Designing a minibinder against a Runella JAB domain-containing protein

A tryptophan on one of the target's helices is the landmark of this site, which also takes in several tyrosines and loops bearing polar and charged side chains. The target is a JAB domain-containing protein from Runella, and the binder is a helical miniprotein of 68 residues. Every structure and binding outcome here is predicted by computer, and none is measured.

Target sequence: MMIFKSKDGRSAVEVSQSIQKNIESYSAISGKNETGGILIGNYKWNQTLAVISEITGPPSDSKMGLTWFKRGIRGLKQLIEKSWIKGHYYIGEWHFHPYASPNPSRQDIQEMKNIATSKIYNCPEPILVIIGGCVDNFKLRVFVSLGKNQLIELYS

Starting binder sequence: DEDSERRARIILHQGLQPYYISLLDEEFEDEAELEKALAKAKKKFSESELKKFLKKYKDQGEEIKKFL

A model of the two together, with the target as the first chain:
Amino acid sequence: MMIFKSKDGRSAVEVSQSIQKNIESYSAISGKNETGGILIGNYKWNQTLAVISEITGPPSDSKMGLTWFKRGIRGLKQLIEKSWIKGHYYIGEWHFHPYASPNPSRQDIQEMKNIATSKIYNCPEPILVIIGGCVDNFKLRVFVSLGKNQLIELYS
Amino acid sequence: DEDSERRARIILHQGLQPYYISLLDEEFEDEAELEKALAKAKKKFSESELKKFLKKYKDQGEEIKKFL
């Protein structure tokens, strides 16, 4: 169980061991290609802690290479609708940097800004989880997009 | 306060997710077409369904109404 927190304590993200293992499993299966998916969850502690309850692998219409990932959308509308009935919501994104540090690229930052301002997603503070490395040497970094187009890092 | 407004915004947006996510797989020629589609989706928005959702957050109901 990991809880990543902002320095001011106003934002936090919980990554359970089960969620971490799922992200690592998708990344291990992908090997040398980037991969990713969405994050589903809910908030606790008066909306100060985001709890990730589910992650996906790449939708079937995703495109990916050694250093890039473009998440597709197939099946996501239905998943988000079904999750909503259970009180779980779209809350963000994850992706894998094979054999590299989990550093957000300029494109990663721009994509989070696009999601945060999208009226379609209705997610004003989307979470970004980046996993880097390889089997037995994975590292996670967690970020949240806040107002004023800021992507801030959360620390465990 | 700012924290109360932030919480209300998060709650409201979560309540609205199923209404606009239907547009995820649509393509729009420009911003005018997107805004037209959003307005059409908003017409299907039910205040009755929103009220059911907001019962879970009744201590924040007044703050949430500011964003409707």
């Amino acid at each position: 169980m990991m809880i990543f927190k902002s320095k001011d304590g106003r934002s936090a993200v919980e990554v359970s061991q089960s969620i971490q293992k799922n992200i690592e499993s998708y990344s291990a299966i992908s090997g040398k290609n980037e991969t990713g998916g969405i994050l589903i969850g809910n908030y606790k502690w008066n909306q100060t802690l985001a709890v990730i309850s589910e992650i996906t692998g790449p939708p079937s219409d995703s495109k990916m290479g050694l250093t890039w990932f473009k998440r597709g959308i197939r099946g996501l509308k239905q998943l988000i609708e079904k999750s909503w009935i259970k009180g779980h919501y779209y809350i963000g994104e994850w992706h894998f940097h094979p054999y590299a540090s989990p550093n957000p690229s300029r494109q990663d930052i721009q994509e989070m800004k696009n999601i945060a301002t999208s009226k379609i997603y209705n997610c004003p503070e989307p979470i970004l989880v980046i996993i880097g490395g390889c089997v037995d040497n994975f590292k996670l970094r967690v970020f949240v997009s806040l107002g004023k187009n800021q992507l801030i890092e959360l620390y465990s | 306060d700012e924290d109360s407004e932030r919480r209300a915004r998060i709650i409201l947006h979560q309540g609205l997710q199923p209404y606009y996510i239907s547009l995820l797989d649509e393509e729009f020629e420009d911003e005018a077409e997107l805004e037209k589609a959003l307005a059409k989706a908003k017409k299907k928005f039910s205040e009755s369904e929103l009220k059911k959702f907001l019962k879970k957050y009744k201590d924040q109901g007044e703050e949430i109404k500011k964003f409707l």

Each step mutates the reference, meaning the best design so far, and is compared with it. Mutations are always in the binder, and they carry forward only when a step yields a new reference.

1. Q: Binder Ile11 rests on target Gln47, Leu24 on target Ile73, Ile120 and Tyr121, and Phe53 on target Trp84 and Tyr89. What do I11K, L24F and F53L do together? A: Predicted affinity falls sharply, and no reliable bound arrangement emerges. Changing charge or shape at three packing sites probably spoils the fit, but the blame cannot be divided.

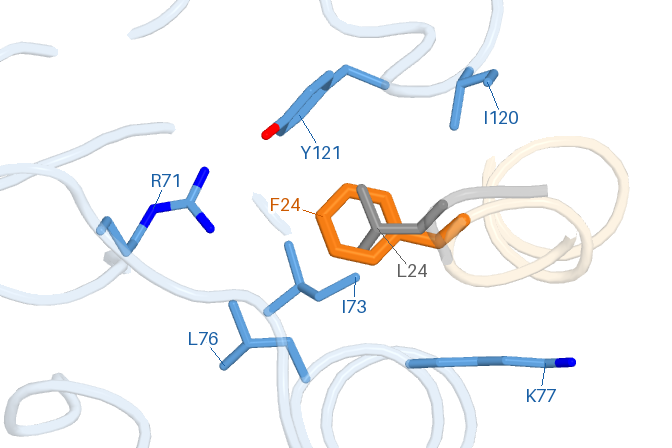
L24F, with the old side chain gray, the new one orange, and target residues including Ile73, Ile120 and Tyr121 blue. Only one of the repeated predictions is pictured each time, with dashes for its possible hydrogen bonds; some don't hold up in repeat predictions, and the text doesn't count them.

2. Q: Binder Ile11 contacts target Gln47, while Phe28, in a loop, grazes target Ile120. How does a design with I11V and F28Y fare? A: It ranks worse. Val11 still meets target Gln47, Tyr28 has no lasting contact, and binder Phe53 leaves target Tyr89. Other contacts come and go, with no clear explanation for the decline.

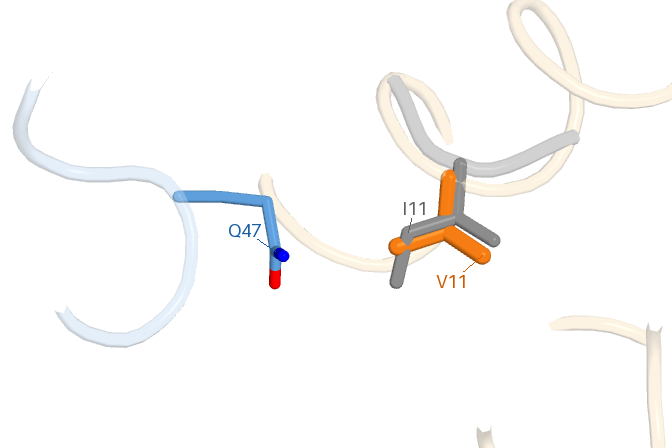
I11V beside target Gln47.

3. Q: In the binder's first helix, His13 hydrogen-bonds to target Asn122 and touches target Pro124, and Gln14 lies against target Tyr89. Phe45, in the second, has no regular target partner. What follows from H13F, Q14I and F45A? A: Predicted affinity rises, and all three enter the reference. Phe13 gives up the hydrogen bond but covers target Tyr43, Asn122, Cys123 and Pro124. Ile14 adds target Tyr43 and preserves a backbone hydrogen bond to target Trp84. Nonpolar side chains plausibly suit these tyrosine and proline rings, although no mutation is tested alone.

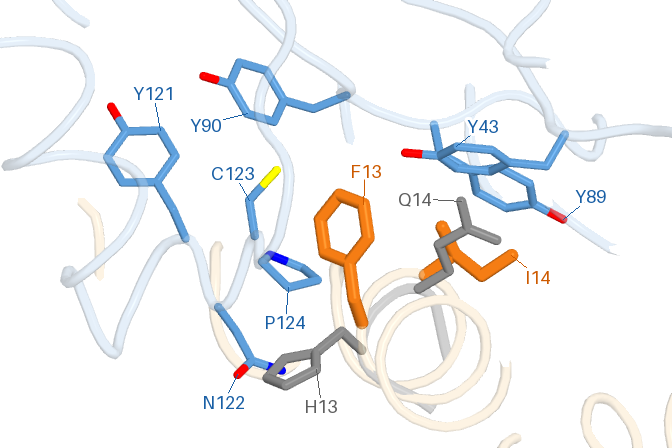
H13F and Q14I among target Tyr43, Tyr89, Asn122, Cys123 and Pro124.

4. Q: Glu35, in the binder's second helix, forms a salt bridge with target Lys119. What happens when E35R reverses its charge? A: Predicted affinity is about unchanged, and the reference stands. Arg35 now sits near a like charge at little apparent cost, perhaps because water screens these flexible side chains.

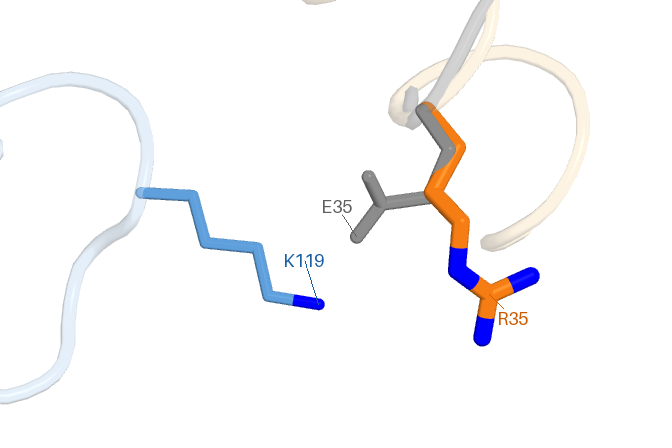
E35R beside target Lys119.

5. Q: Binder Ile14 lies on target Tyr43 and Tyr89, Ser22 just reaches target Lys77 and Glu81, and Glu27 has no consistent contact. What comes of I14M, S22Q and E27D? A: The design ranks about level, so none is kept. Met14 meets the same tyrosines, suggesting that another sizeable nonpolar residue can serve there. Gln22 gains a hydrogen bond to target Glu81, with no net benefit in this combination.

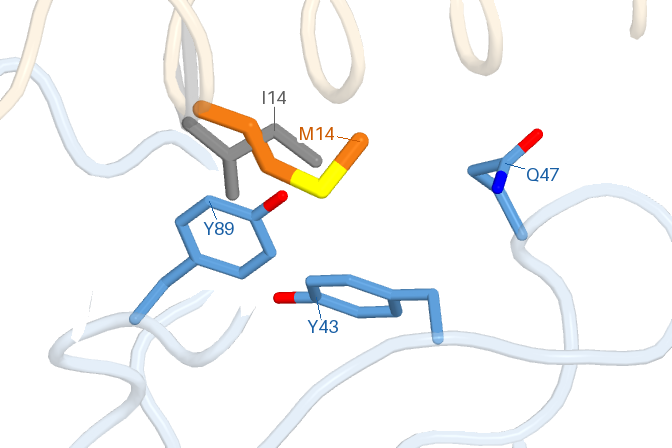
I14M with target Tyr43, Gln47 and Tyr89.

6. Q: Asp1, at the binder's tip, makes no lasting target contact, and Ser22 only skims target Lys77 and Glu81. What is the effect of D1N with S22Q? A: This pair is predicted to bind better and joins the reference. The longer Gln22 again hydrogen-bonds to target Glu81, a plausible contribution. Since that bond brings no net gain in step 5, either D1N helps here or the other mutations there offset it.

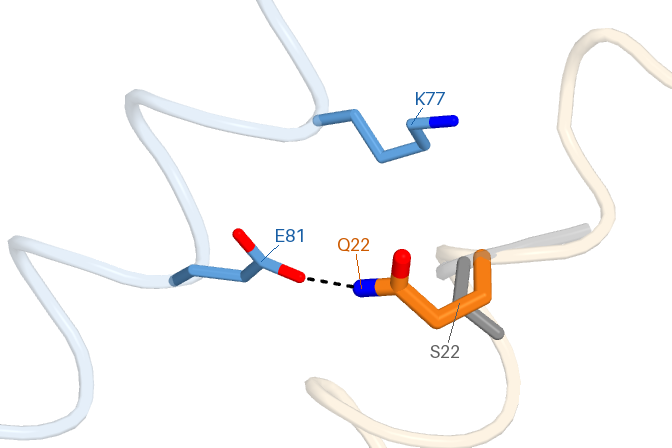
S22Q near target Lys77 and Glu81.

7. Q: Binder Ile14 contacts target Tyr43 and Tyr89, Leu23 target Ile120, and Leu38 target Lys119. Where do I14K, L23W and L38A leave the design? A: It ranks far worse. Lys14 adds hydrogen bonds to target Asn42 and Gln47, but Trp23 and Ala38 scarcely reach their partners, and binder Phe13 loses target Tyr43. The new polar bonds apparently cannot repay the lost packing.

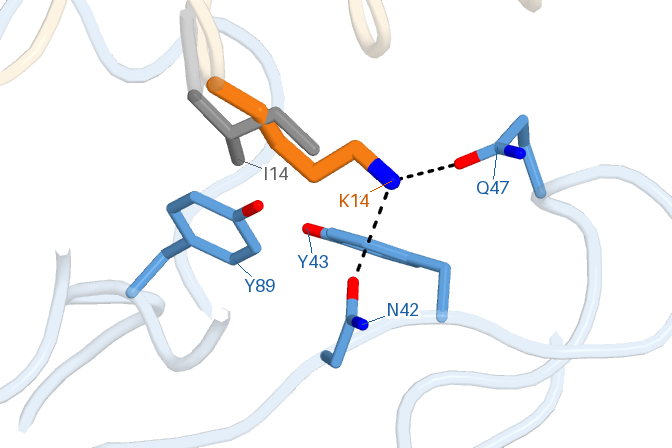
I14K among target Asn42, Tyr43, Gln47 and Tyr89.

8. Q: On the binder's first helix, Arg7 leans on target Asn46 and Leu16 brushes target Asn122. What do R7D and L16Y bring? A: Predicted affinity falls. Asp7 hydrogen-bonds to target Gln47, Tyr16 remains marginal, and binder Arg6 trades a bond to target Ser11 for one to the target Gln47 backbone. The charge reversal may unsettle this end of the helix, though L16Y could also contribute.

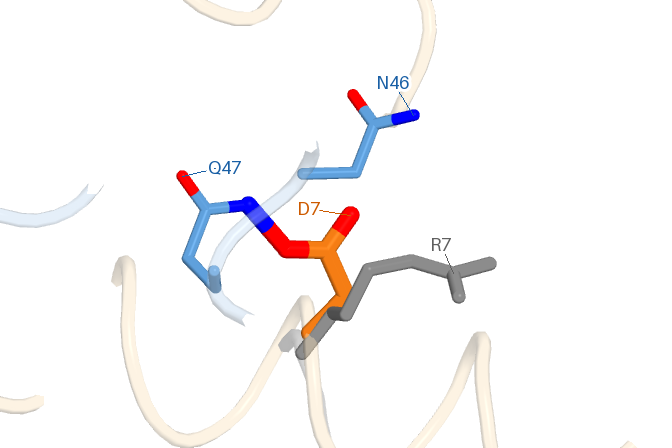
R7D beside target Asn46 and Gln47.

9. Q: Binder Leu23 sits against target Ile120, and Phe53, in the second helix, against target Trp84 and Tyr89. How do L23I and F53V affect the prediction? A: The variant is predicted to bind much worse. Ile23 retains its partner, whereas Val53 makes no stable target contact. Lost aromatic packing is the likelier cause, though two β-branched residues may also strain the helices.

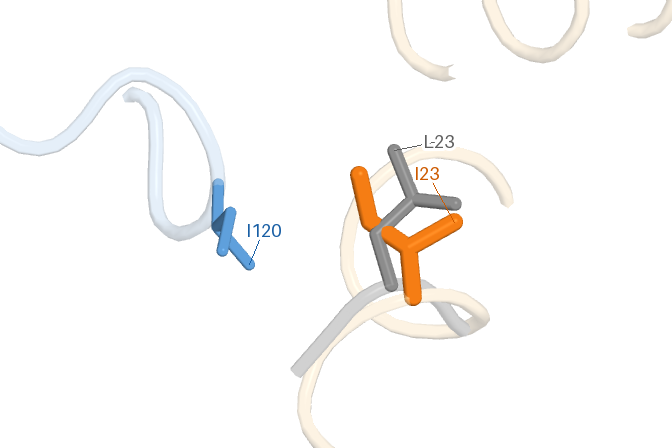
L23I next to target Ile120.

10. Q: Binder Arg9, Leu16 and Phe28 lightly touch target Pro124, Asn122 and Ile120, respectively. What results from R9Y, L16R and F28W? A: Predicted affinity falls steeply, and the binder cannot be placed with confidence. No contacts are available to explain this; residues at the margin might matter to the binder's own fold.

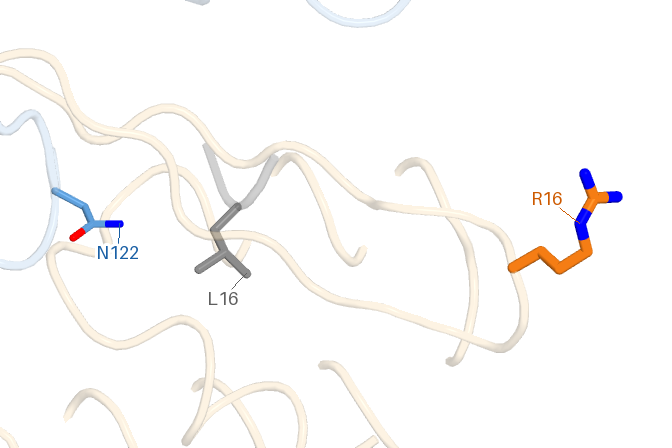
L16R near target Asn122, with the variant laid onto the earlier design's pose.

11. Q: Glu49, in the binder's second helix, lies against target Trp84. Does E49H change the ranking? A: It ranks much the same, and Glu49 stays. His49 touches the same tryptophan, so this contact does not seem to need a negative charge.

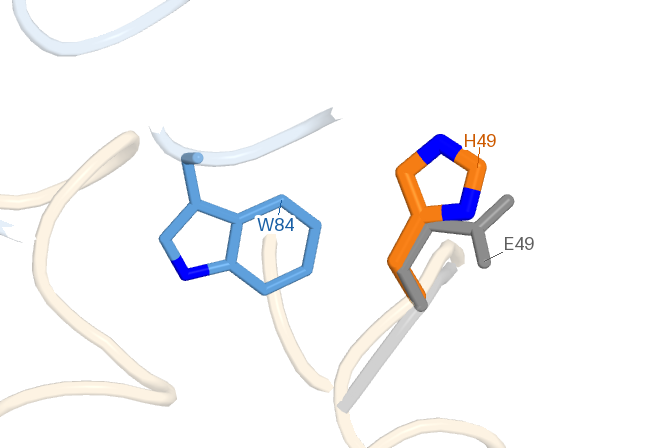
E49H beside target Trp84.

12. Q: Binder Asp3 pairs with target Arg10, while Phe13 and Ile14 cover the patch around target Tyr43. What if D3E accompanies the reversions F13H and I14Q? A: The design ranks worse. Glu3 keeps the salt bridge and His13 regains hydrogen bonding to target Asn122, but neither His13 nor Gln14 packs against target Tyr43. This suggests that nonpolar coverage is worth more here than the polar bond.

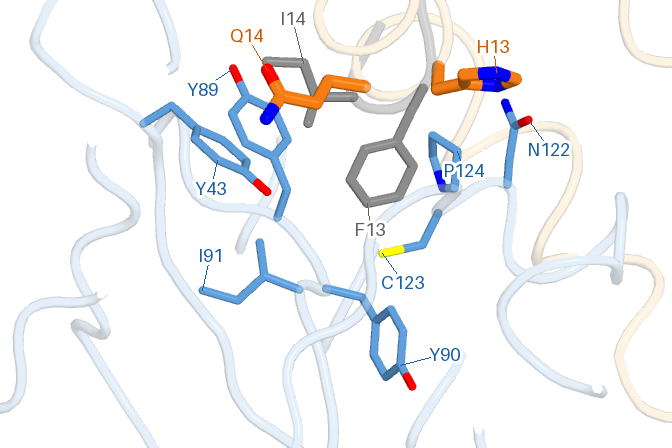
F13H and I14Q with target Tyr43, Tyr89, Asn122 and Pro124.

13. Q: Binder Phe13 spans target Tyr43, Tyr90 and the Asn122 loop. Gln17, one turn along, contacts target Ile80, Tyr89 and Tyr90 and hydrogen-bonds to the last one's backbone. What do F13E and Q17I produce? A: The result ranks far worse, with no trustworthy model of the complex. Placing a charge on a largely nonpolar patch and removing an amide that bonds to backbone are both plausible causes.

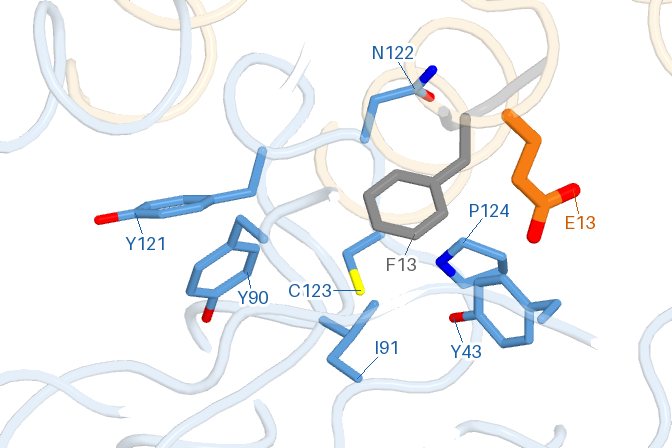
F13E near target Tyr43, Tyr90, Asn122 and Pro124, with the variant laid onto the earlier design's pose.

14. Q: Binder Arg7 meets target Asn46, Ile21 target Ile80 and Tyr121, and Leu38 target Lys119. How does the combination R7Q, I21E and L38D compare? A: It is predicted to bind far worse. Gln7 holds its contact, but Glu21 loses the packing and makes only a backbone hydrogen bond to target Lys77. Asp38 hardly reaches target Lys119, despite the opposite charge. Replacing two hydrophobic contacts with acids probably accounts for the loss.

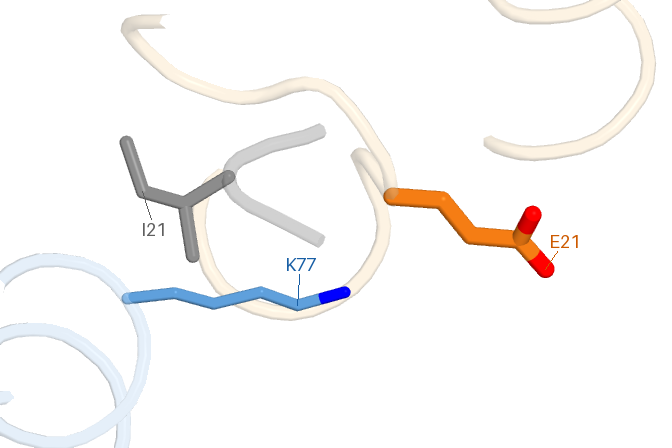
I21E near target Lys77, with the old binder laid onto the new pose.

15. Q: Binder Ile11 touches target Gln47, Ile14 target Tyr43 and Tyr89, and Phe53 target Trp84 and Tyr89. What happens with I11T, I14A and F53E? A: There is a large fall in predicted affinity. Thr11 hydrogen-bonds to target Gln47, but Ala14 no longer reaches target Tyr43 and Glu53 loses both aromatic partners. As in step 9, uncovering the target's rings appears costly.

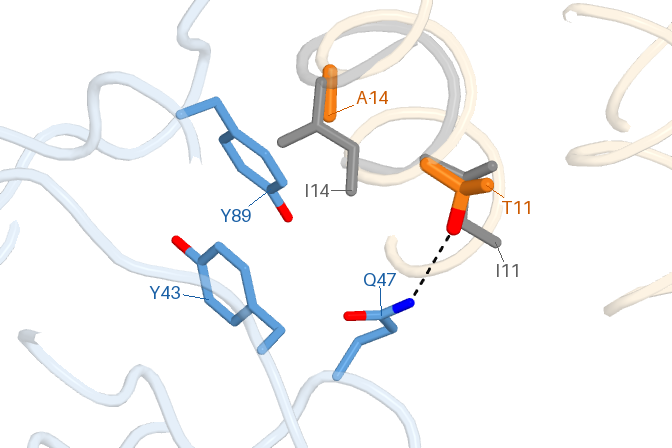
I14A and I11T with target Tyr43, Gln47 and Tyr89.

16. Q: Binder Asp3 forms a salt bridge with target Arg10. What does D3E do alone? A: Predicted affinity holds roughly steady, and Asp3 is retained. Glu3 only grazes the arginine here, so the bridge seems dispensable. This also points to the reversions at positions 13 and 14 as the source of the decline in step 12.

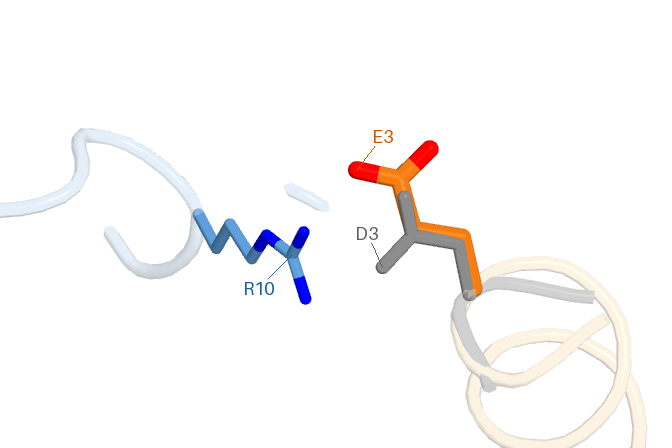
D3E beside target Arg10.

17. Q: Binder Arg6 forms a salt bridge with target Glu125 and hydrogen bonds to target Ser11 and the target Arg10 backbone. Ile10 rests on target Tyr43 and Gln47, with Phe13 sharing that tyrosine. What follows from R6H, I10Y and F13L? A: The design ranks much worse. His6 and Tyr10 both hydrogen-bond to target Glu125, but the salt bridge is gone, and Leu13 misses target Tyr43, Tyr90 and Cys123. Binder Ile14 also loses its backbone bond to target Trp84, so the altered bulk may reseat the helix.

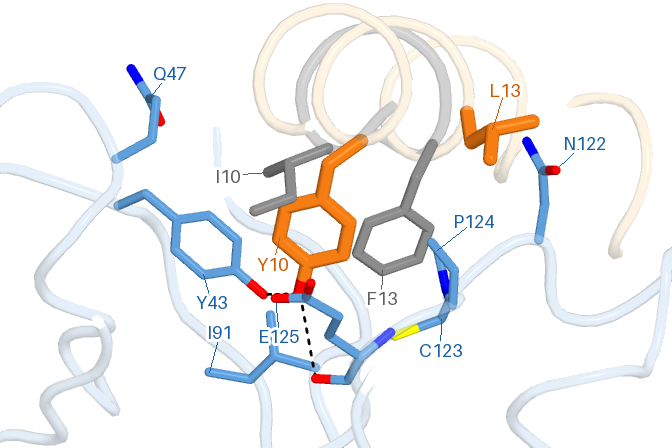
F13L and I10Y among target Tyr43, Gln47, Asn122, Pro124 and Glu125.

18. Q: Gly61, in the binder's third helix, has no sustained contact with the target. How does G61A fare? A: The ranking barely moves, and the mutation is left behind. Alanine generally suits helices better than glycine, but Ala61 also stays off the target and offers no evident advantage.

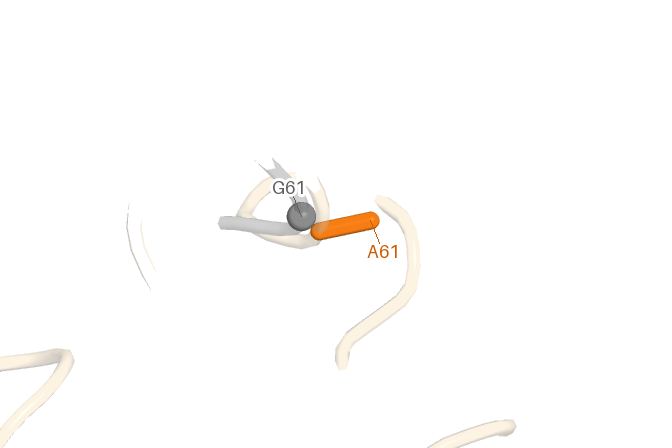
G61A, with no target residue close enough to be drawn.

19. Q: Gly15, in the binder's first helix, lies just within reach of target Trp84. What is the effect of G15M? A: Predicted affinity rises, making this the new reference. The contacts do not explain why: Met15 still only brushes the tryptophan, while binder Phe13 and Phe53 lose target Tyr90 and Tyr89, respectively. Replacing a flexible glycine may steady the helix that carries most of the interface.

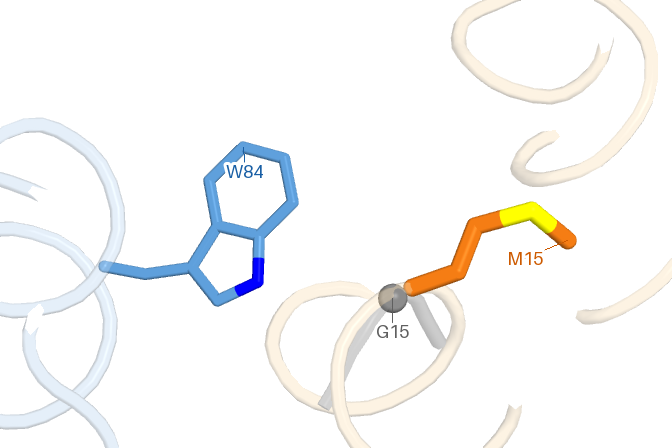
G15M beside target Trp84.

The best design overall carries D1N, H13F, Q14I, G15M, S22Q and F45A. It ranks far better than the start, and its interface is predicted with confidence.

Final binder sequence: NEDSERRARIILFIMLQPYYIQLLDEEFEDEAELEKALAKAKKKASESELKKFLKKYKDQGEEIKKFL

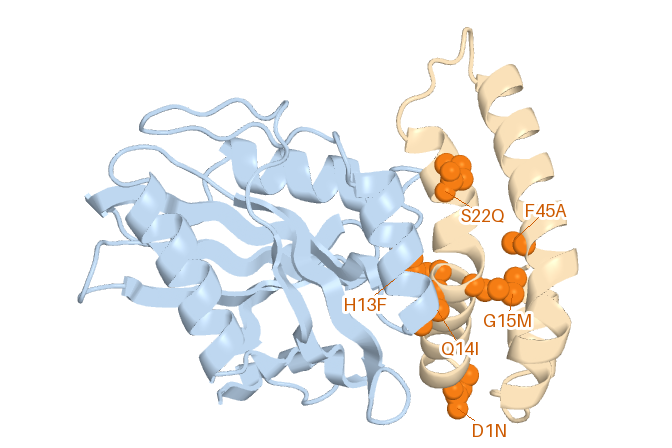
The whole final complex, with the target pale blue, the binder pale orange, and side chains that differ from the start as orange spheres.

The predictions favor a binder whose first helix presents a broad nonpolar face. At its center are phenylalanine at 13 and isoleucine, or perhaps methionine, at 14, covering target Tyr43, Tyr89 and the loop from Asn122 to Pro124. The best-ranked designs keep binder Ile10 and Ile11 near target Gln47, Ile21 against target Ile80 and Tyr121, and Leu23 and Leu24 on target Ile120. From the second helix, they keep Leu38 on target Lys119 and the aromatic Phe53 on target Trp84. The evidence for these positions comes from combined mutations, whereas methionine over glycine at 15 is favored on its own.

Polar support in the models comes from binder Gln17 bonding to the target Tyr90 backbone, Arg6 pairing with target Glu125, and possibly Gln22 reaching target Glu81. Binder positions 3, 35, 49 and 61 each tolerate the one substitution tried. The predictions disfavor combinations that shrink the main nonpolar side chains or replace them with charges, even when new hydrogen bonds form in return.